Interviewer: Which surface of the target does this binder cover?

Designer: A mostly helical patch, with adjoining loops, on the Streptomyces crossover junction endodeoxyribonuclease RusA. The 67-residue minibinder lays two helices across it. All structures and binding effects here are a prediction model's plausible estimates, not measurements.

Interviewer: The target sequence is: MTVYTIALPAGLRLLNSNQRPHHHDRARLTKALRDAAMEAVSEHTALMQALAAAKPGPLFQRAHVLGILRPPSARRADPANWYPSFKAAVDGLVDAGLLADDDHTRLVGPDMRLGEKVKGGQLVLIVRGLAAGEDPLCSVEVAA

The starting binder, our first template, is: SQDIEDLYKLNIIFVKRIRKLKAEGDKKGLAEVLINISYALQMVYAYFSDEKERQYLVDQIEKALND

Here is the predicted structure of the unmutated complex.
């Protein structure tokens, strides 16, 4: 089982699910997070080697993604409010070839948690491949 | 296809990083990024049947390295 940890740069501006910025601002922030995730992958040598070896296919047929928000302060936070930021970052992982698509047949998650404080705040994605039908969180069998 | 567009995007990322590292005089950083560029070029060769598109992406990297 291979697990990849992909840390986006600290200090990126983040999207919050209950904010309603102008649609141009939201699109710009979404693109910046998507691009930052792809850049973080491009700097991850073991991951780049694995991605190249898997081409023309994706690295994983199915994957679990755990998203960790490392907050900029000790303030209480609901990590679910940052789902749009995690979603944008996951889209960058798809762009980089970790998965062929982020639909429910391929992606479990992102699951979202708060991590320890980091100056400027930071998103971290922890990605691992899943076997067909595997549930990373429990051994629950899902009836057909 | 989306995979082809994603490889163009990755190429742009490496061109920008090469230029940044050169501007900073970071010779060690440039040597390290070349390893990851070699993997990115391997991906390009796996996808593109059109030699002109492959050569375009390679030429962008070479230009950044040689500037």
């Amino acid at each position: 089982m291979t697990v990849y940890t992909i840390a986006l740069p600290a200090g990126l501006r983040l999207l919050n699910s209950n904010q309603r910025p102008h649609h141009h601002d939201r699109a710009r922030l979404t693109k910046a997070l998507r691009d930052a995730a792809m850049e973080a992958v491009s700097e991850h040598t073991a991951l780049m080697q694995a991605l190249a070896a898997a081409k023309p296919g994706p690295l994983f047929q199915r994957a679990h993604v755990l998203g960790i928000l490392r907050p900029p302060s000790a303030r209480r936070a609901d990590p679910a409010n940052w789902y749009p930021s995690f979603k944008a970052a996951v889209d960058g992982l798809v762009d980089a070839g970790l998965l062929a698509d982020d639909d429910h047949t391929r992606l479990v998650g992102p699951d979202m948690r708060l991590g320890e404080k980091v100056k400027g705040g930071q998103l971290v994605l922890i990605v691992r491949g899943l076997a067909a039908g595997e549930d990373p969180l429990c051994s629950v069998e899902v009836a057909a | 296809s989306q995979d082809i567009e994603d490889l163009y995007k990755l190429n742009i990322i490496f061109v920008k990083r090469i230029r940044k590292l050169k501007a900073e005089g970071d010779k060690k950083g440039l040597a390290e990024v070349l390893i990851n560029i070699s993997y990115a070029l391997q991906m390009v060769y796996a996808y593109f049947s059109d030699e002109k598109e492959r050569q375009y992406l390679v030429d962008q990297i070479e230009k950044a390295l040689n500037d």

Is I35Y with A46G worth synthesizing for tighter binding?

Designer: No, it is predicted to bind far worse. In binder helix 2, I35 grazes target T45 and A46 rests against target K55. The variant cannot be placed reliably. Tyrosine may crowd the interface, or glycine may loosen the helix.

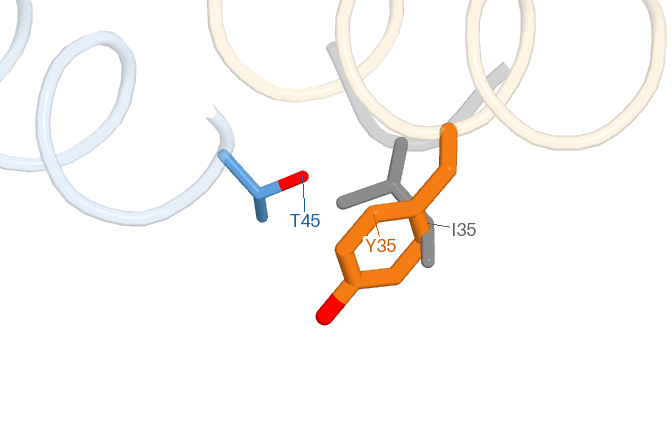
I35Y beside target T45, with the old side chain gray, the new one orange and target residues blue. These views use one predicted model apiece and draw its polar contacts as dashes; the text counts only contacts that most of the models share.

Interviewer: True or false: N36S would boost affinity.

Designer: False; predicted affinity falls sharply. N36, in helix 2, hydrogen-bonds to the target's T45 and S42 backbone and touches its M48. Serine yields no dependable complex, perhaps because it is too short to bridge them.

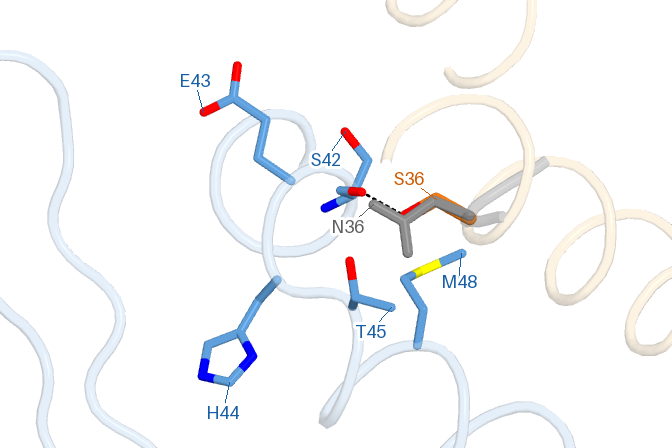
N36S near target S42, T45 and M48.

Interviewer: Is D6T harmful or helpful to the complex?

Designer: Helpful, by prediction, so it enters the template. D6, in helix 1, sits against the similarly negative target D95. Threonine presumably relieves that repulsion, while hydrogen-bonding to the D95 backbone and touching target M38. Binder D3 also gains a salt bridge to target K55, though binder F14 loses target M48.

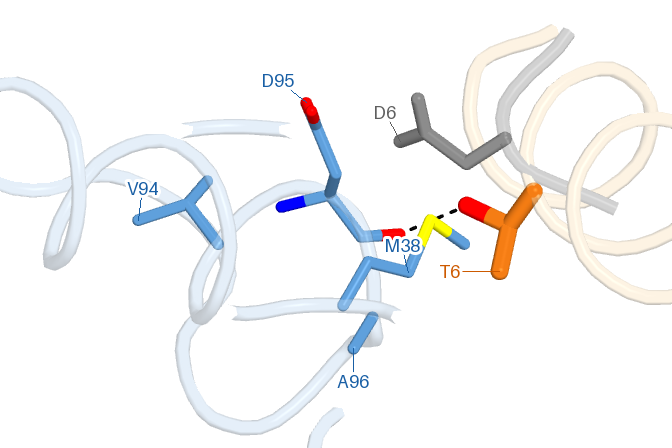
D6T near target M38 and D95.

Interviewer: Consider Y39F with Q42V. Does it raise, lower or preserve binding?

Designer: It lowers predicted binding. Both helix 2 positions keep their target partners: M48, Q49 and A52 for position 39, and A52 for 42. The contacts don't explain the decline.

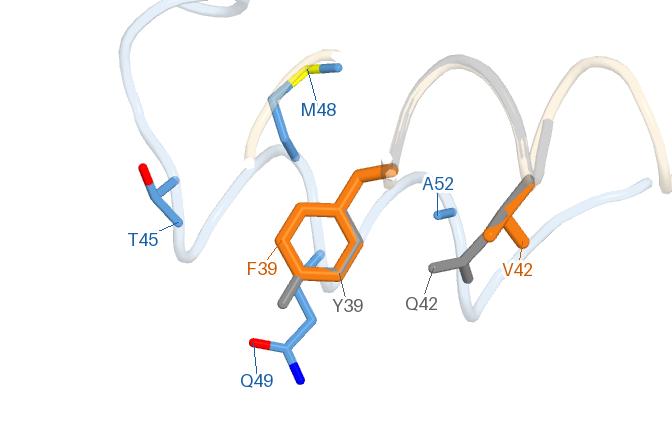
Y39F and Q42V near target M48, Q49 and A52.

Interviewer: Would F14W bind any differently from the template?

Designer: Yes, far more weakly in the model. F14, in helix 1, lies against target S42. Tryptophan leaves no trustworthy binding arrangement, suggesting that its larger ring doesn't fit.

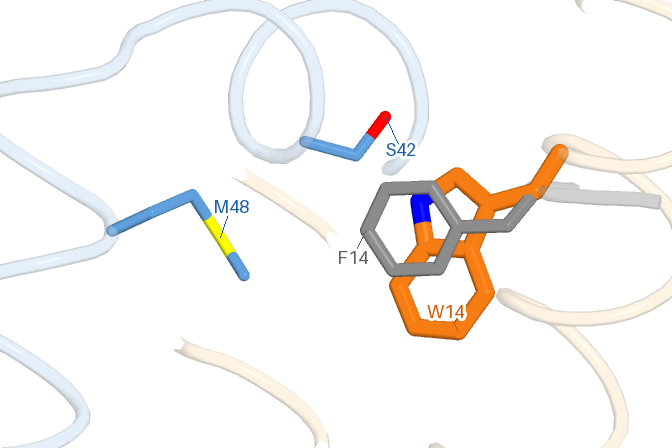
F14W near target S42 and M48.

Interviewer: Classify binding with T6H and F14S as increased, decreased or unchanged.

Designer: Greatly decreased, as computed. Histidine hydrogen-bonds to target D95 but loses target M38. Serine makes no lasting contact, and binder N36 slips off target M48. Losing the phenyl ring may leave a gap, though either substitution could contribute.

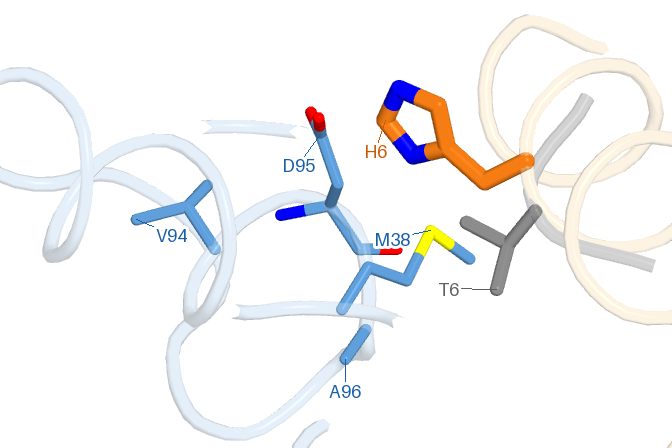
T6H near target M38 and D95.

Interviewer: Is I13L with Y39F worth making for a tighter complex?

Designer: No, it is expected to bind worse. Leucine, in helix 1, still meets target M38 and E39, and phenylalanine keeps tyrosine's partners. Binder K9 and K16 even gain salt bridges to target D35 and E39, respectively, so the contacts leave this loss unexplained.

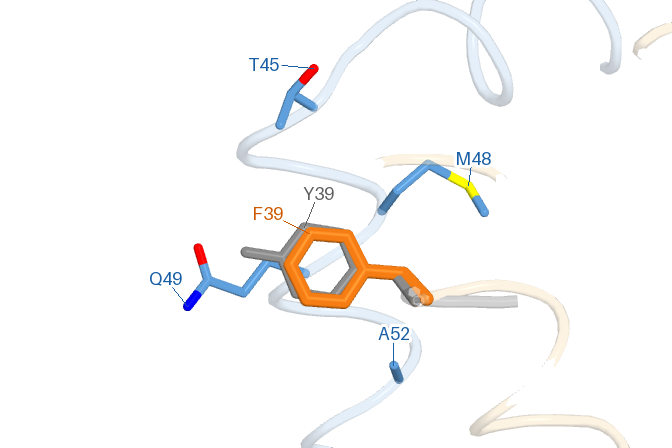
Y39F near target M48, Q49 and A52.

Interviewer: True or false: Y39F with Q42H would improve affinity.

Designer: False; modelled affinity goes down, although both positions retain their contacts. Y39F recurs in these weaker pairs, hinting that the hydroxyl matters, but none isolates it.

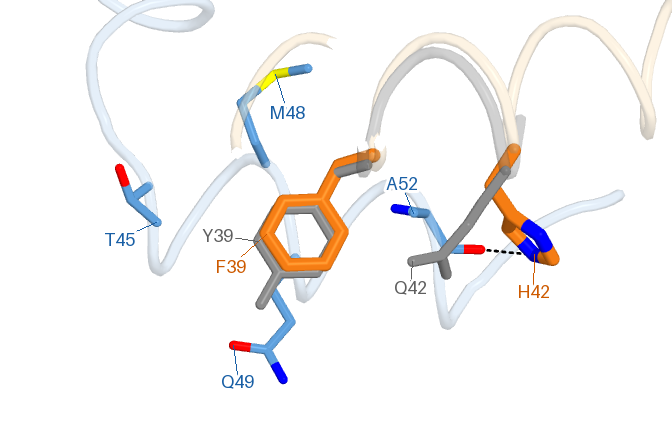
Y39F and Q42H near target M48, Q49 and A52.

Interviewer: Does T6K harm or help?

Designer: It is predicted to harm. Lysine might seem suited to acidic target D95, but touches it without a salt bridge, losing threonine's backbone hydrogen bond and contact with target M38. Binder K9 gains a bridge to target D35, while binder D3 loses its bridge to target K55. Fit apparently matters beyond charge.

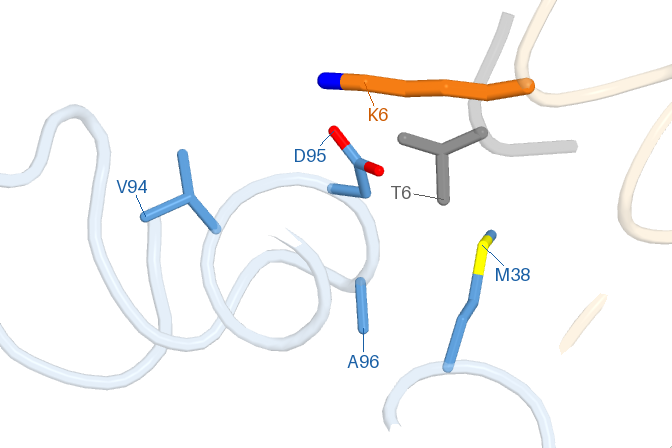
T6K near target M38 and D95.

Interviewer: Take Q2V with K9Y. Is binding raised, lowered or preserved?

Designer: Lowered greatly, the model predicts. In helix 1, Q2 only brushes target D95, and valine has no stable partner. K9 forms a salt bridge with D95, despite positive target R34 nearby. Tyrosine touches target D35 and M38 but cannot supply that bridge, which may be the greater cost.

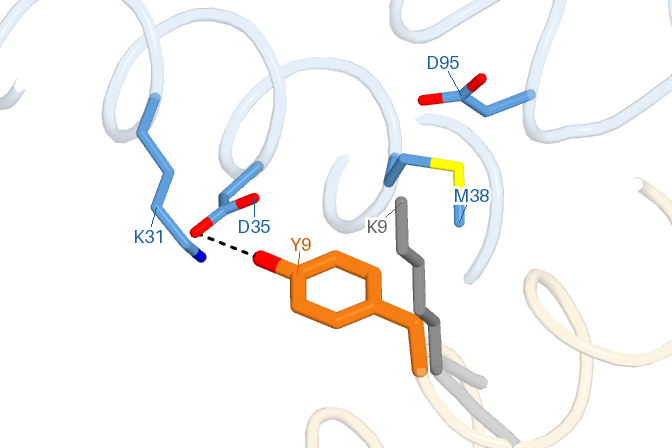
K9Y near target D35, M38 and D95.

Interviewer: Would N36H with Y39L change how tightly it binds?

Designer: Yes, predicted binding is much weaker. Histidine preserves asparagine's hydrogen bonds but trades target M48 for E43. Leucine misses target A52, and binder Y47 loses its hydrogen bond to the target's P56 backbone. Together they may seat helix 2 less snugly.

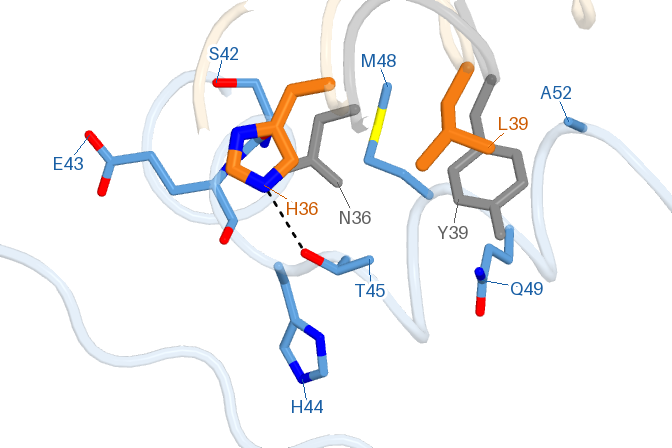
N36H and Y39L near target S42, T45, M48 and A52.

Interviewer: How would you classify binding with I4K and L10Y: increased, decreased or unchanged?

Designer: Increased, by prediction, and both helix 1 substitutions join the template. Position 4 has no persistent contact either way. L10 touches only target M38, whereas tyrosine also reaches target S42, M48 and A96, hydrogen-bonding to the A96 backbone. A broad ring with a polar tip plausibly suits that site, though its effect isn't separated from I4K.

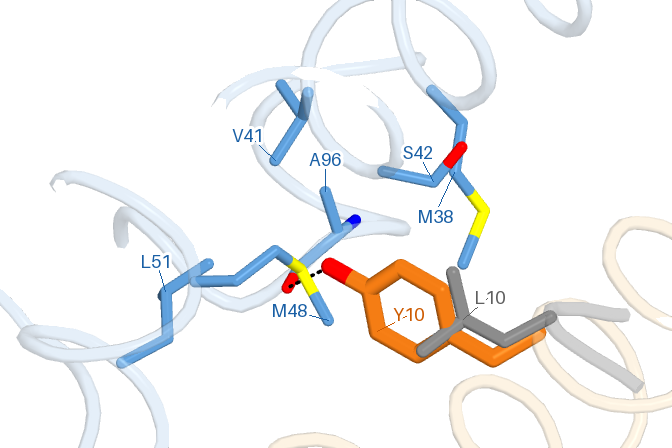
L10Y near target M38, S42, M48 and A96.

Interviewer: Is K9N with R17V worth synthesizing for higher affinity?

Designer: No, expect far worse binding. These helix 1 residues form salt bridges, K9 with target D95 and R17 with target E43. Neutral replacements give no reliable placement, possibly because both charge pairings disappear.

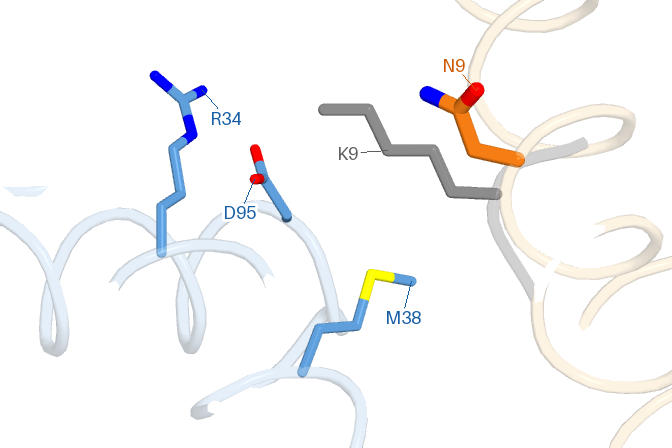
K9N, overlaid on the template's pose, near target R34, M38 and D95.

Interviewer: True or false: F14V would strengthen binding.

Designer: False; computed affinity drops steeply. In this template F14 meets target S42 and M48, and valine holds neither. Binder N36 and M43 also lose M48, and binder Y39 shifts from target A52 toward T45. The ring seems to support the surrounding packing.

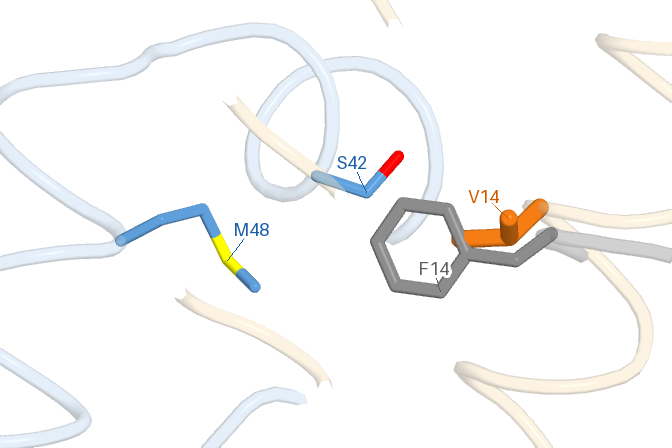
F14V near target S42 and M48.

Interviewer: Is F14L with N36R harmful or helpful?

Designer: Very harmful, as modelled. Leucine loses phenylalanine's contacts. Arginine keeps asparagine's hydrogen bonds and adds a salt bridge to target E43, but neither position now touches target M48. The added attraction apparently cannot replace that packing.

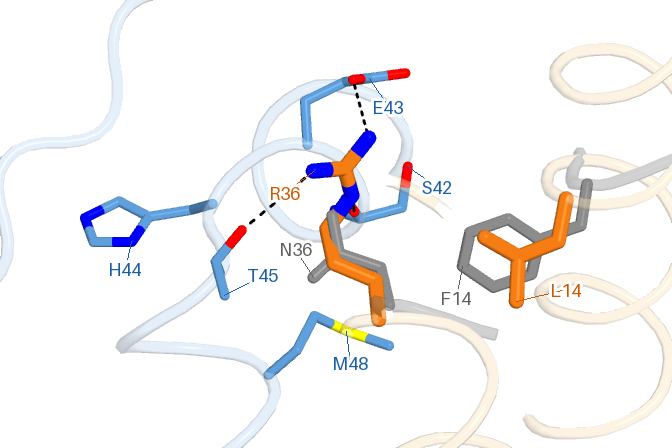
N36R and F14L near target S42, E43, T45 and M48.

Interviewer: Consider I18V. Does it raise, lower or preserve binding?

Designer: It roughly preserves predicted binding, and the template keeps isoleucine. Neither side chain at this helix 1 position steadily engages the target, which probably explains the tolerance.

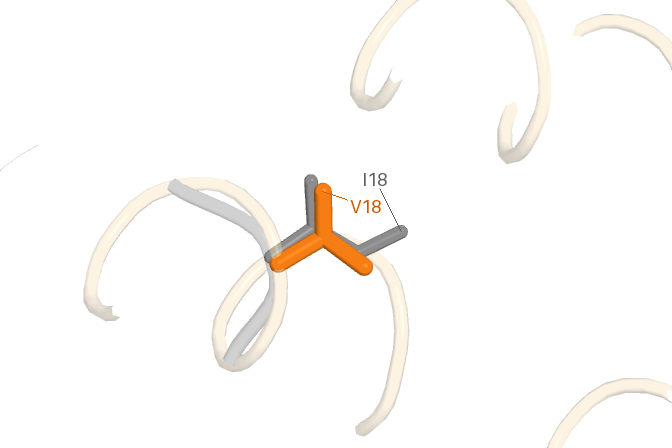
I18V, with no target residue close enough to draw.

Interviewer: Would Y39Q bind differently from the template?

Designer: Yes, more weakly, by prediction. Tyrosine spans target M48, Q49 and A52, while glutamine merely skims Q49. A flexible polar chain seems a poor replacement for the ring's broad face.

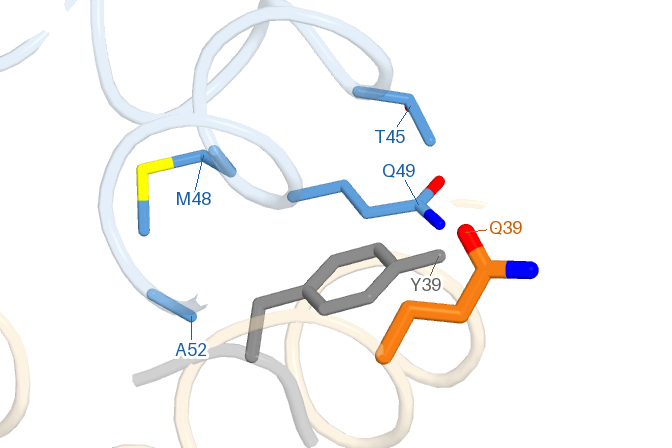
Y39Q near target M48, Q49 and A52.

Interviewer: Classify Y10N with Y39I: is binding increased, decreased or unchanged?

Designer: Sharply decreased in the model. Asparagine loses target A96 and scarcely reaches target M38, S42 and M48. Isoleucine misses target A52, as does binder Q42, and binder N36 loses M48. Removing both rings probably thins the packing along both helices.

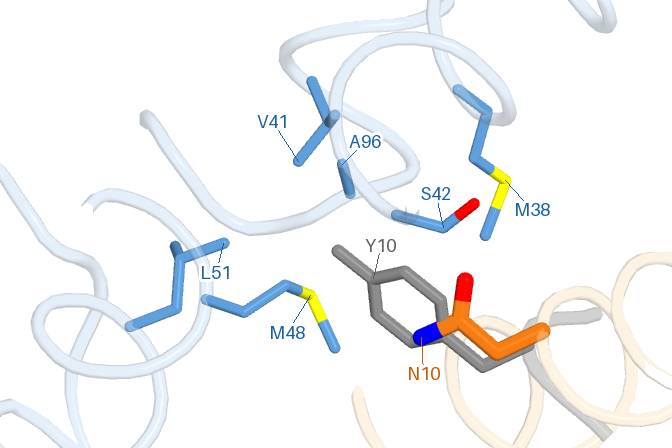
Y10N near target M38, S42, M48 and A96.

Interviewer: Is Y47I worth making if I want tighter binding?

Designer: Yes, it is predicted to bind better and becomes the template. Y47, in helix 2, touches the target's K55 and P56 in the starting design but has no lasting contact by this stage. Isoleucine nestles against both, perhaps because a compact hydrophobic group fits that loop better. Binder D3 adds packing against K55 and a hydrogen bond to the target's G57 backbone, and binder K9 adds packing against target D95.

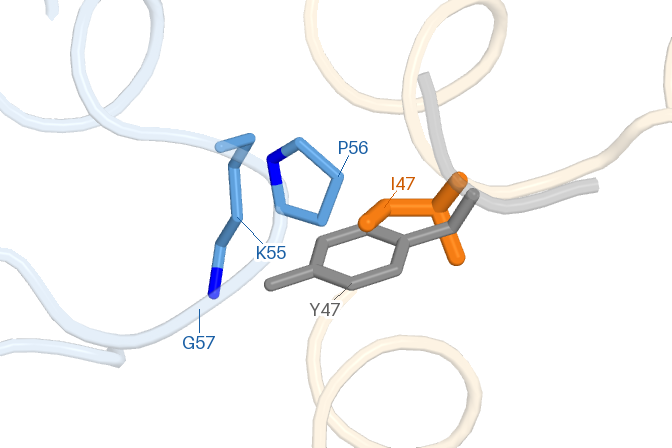
Y47I near target K55, P56 and G57.

Interviewer: Which design is best overall?

Designer: The one carrying I4K, D6T, L10Y and Y47I, predicted to bind far better than the start, with a confidently modelled interface: SQDKETLYKYNIIFVKRIRKLKAEGDKKGLAEVLINISYALQMVYAIFSDEKERQYLVDQIEKALND

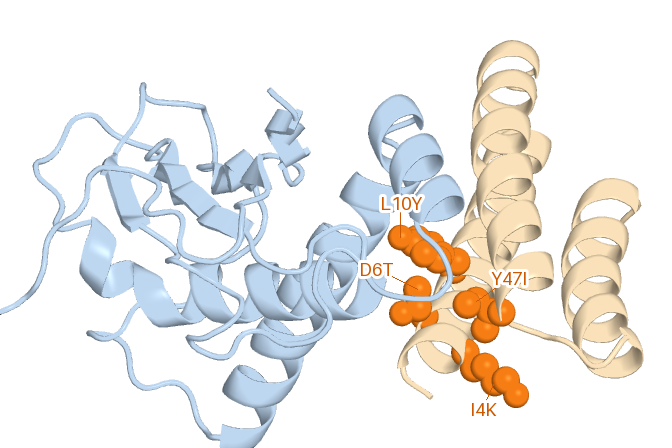
The final complex, with the target pale blue, the binder pale orange and side chains that differ from the start as orange spheres.

Interviewer: What does this target want from a binder?

Designer: The predictions favor aromatic packing along the target's M38 to A52 stretch, with binder tyrosines at 10 and 39 and phenylalanine at 14, where both larger and smaller replacements fare badly. Asparagine at binder position 36 combines hydrogen bonding with contact to target M48.

Around that center, they favor binder threonine at 6 for the target's D95 backbone, positive residues at 9 and 17 for target D95 and E43, and isoleucine at 47 against the target's K55 and P56. They argue against aspartate or lysine at 6, removing the central rings, and giving up close packing for an extra salt bridge.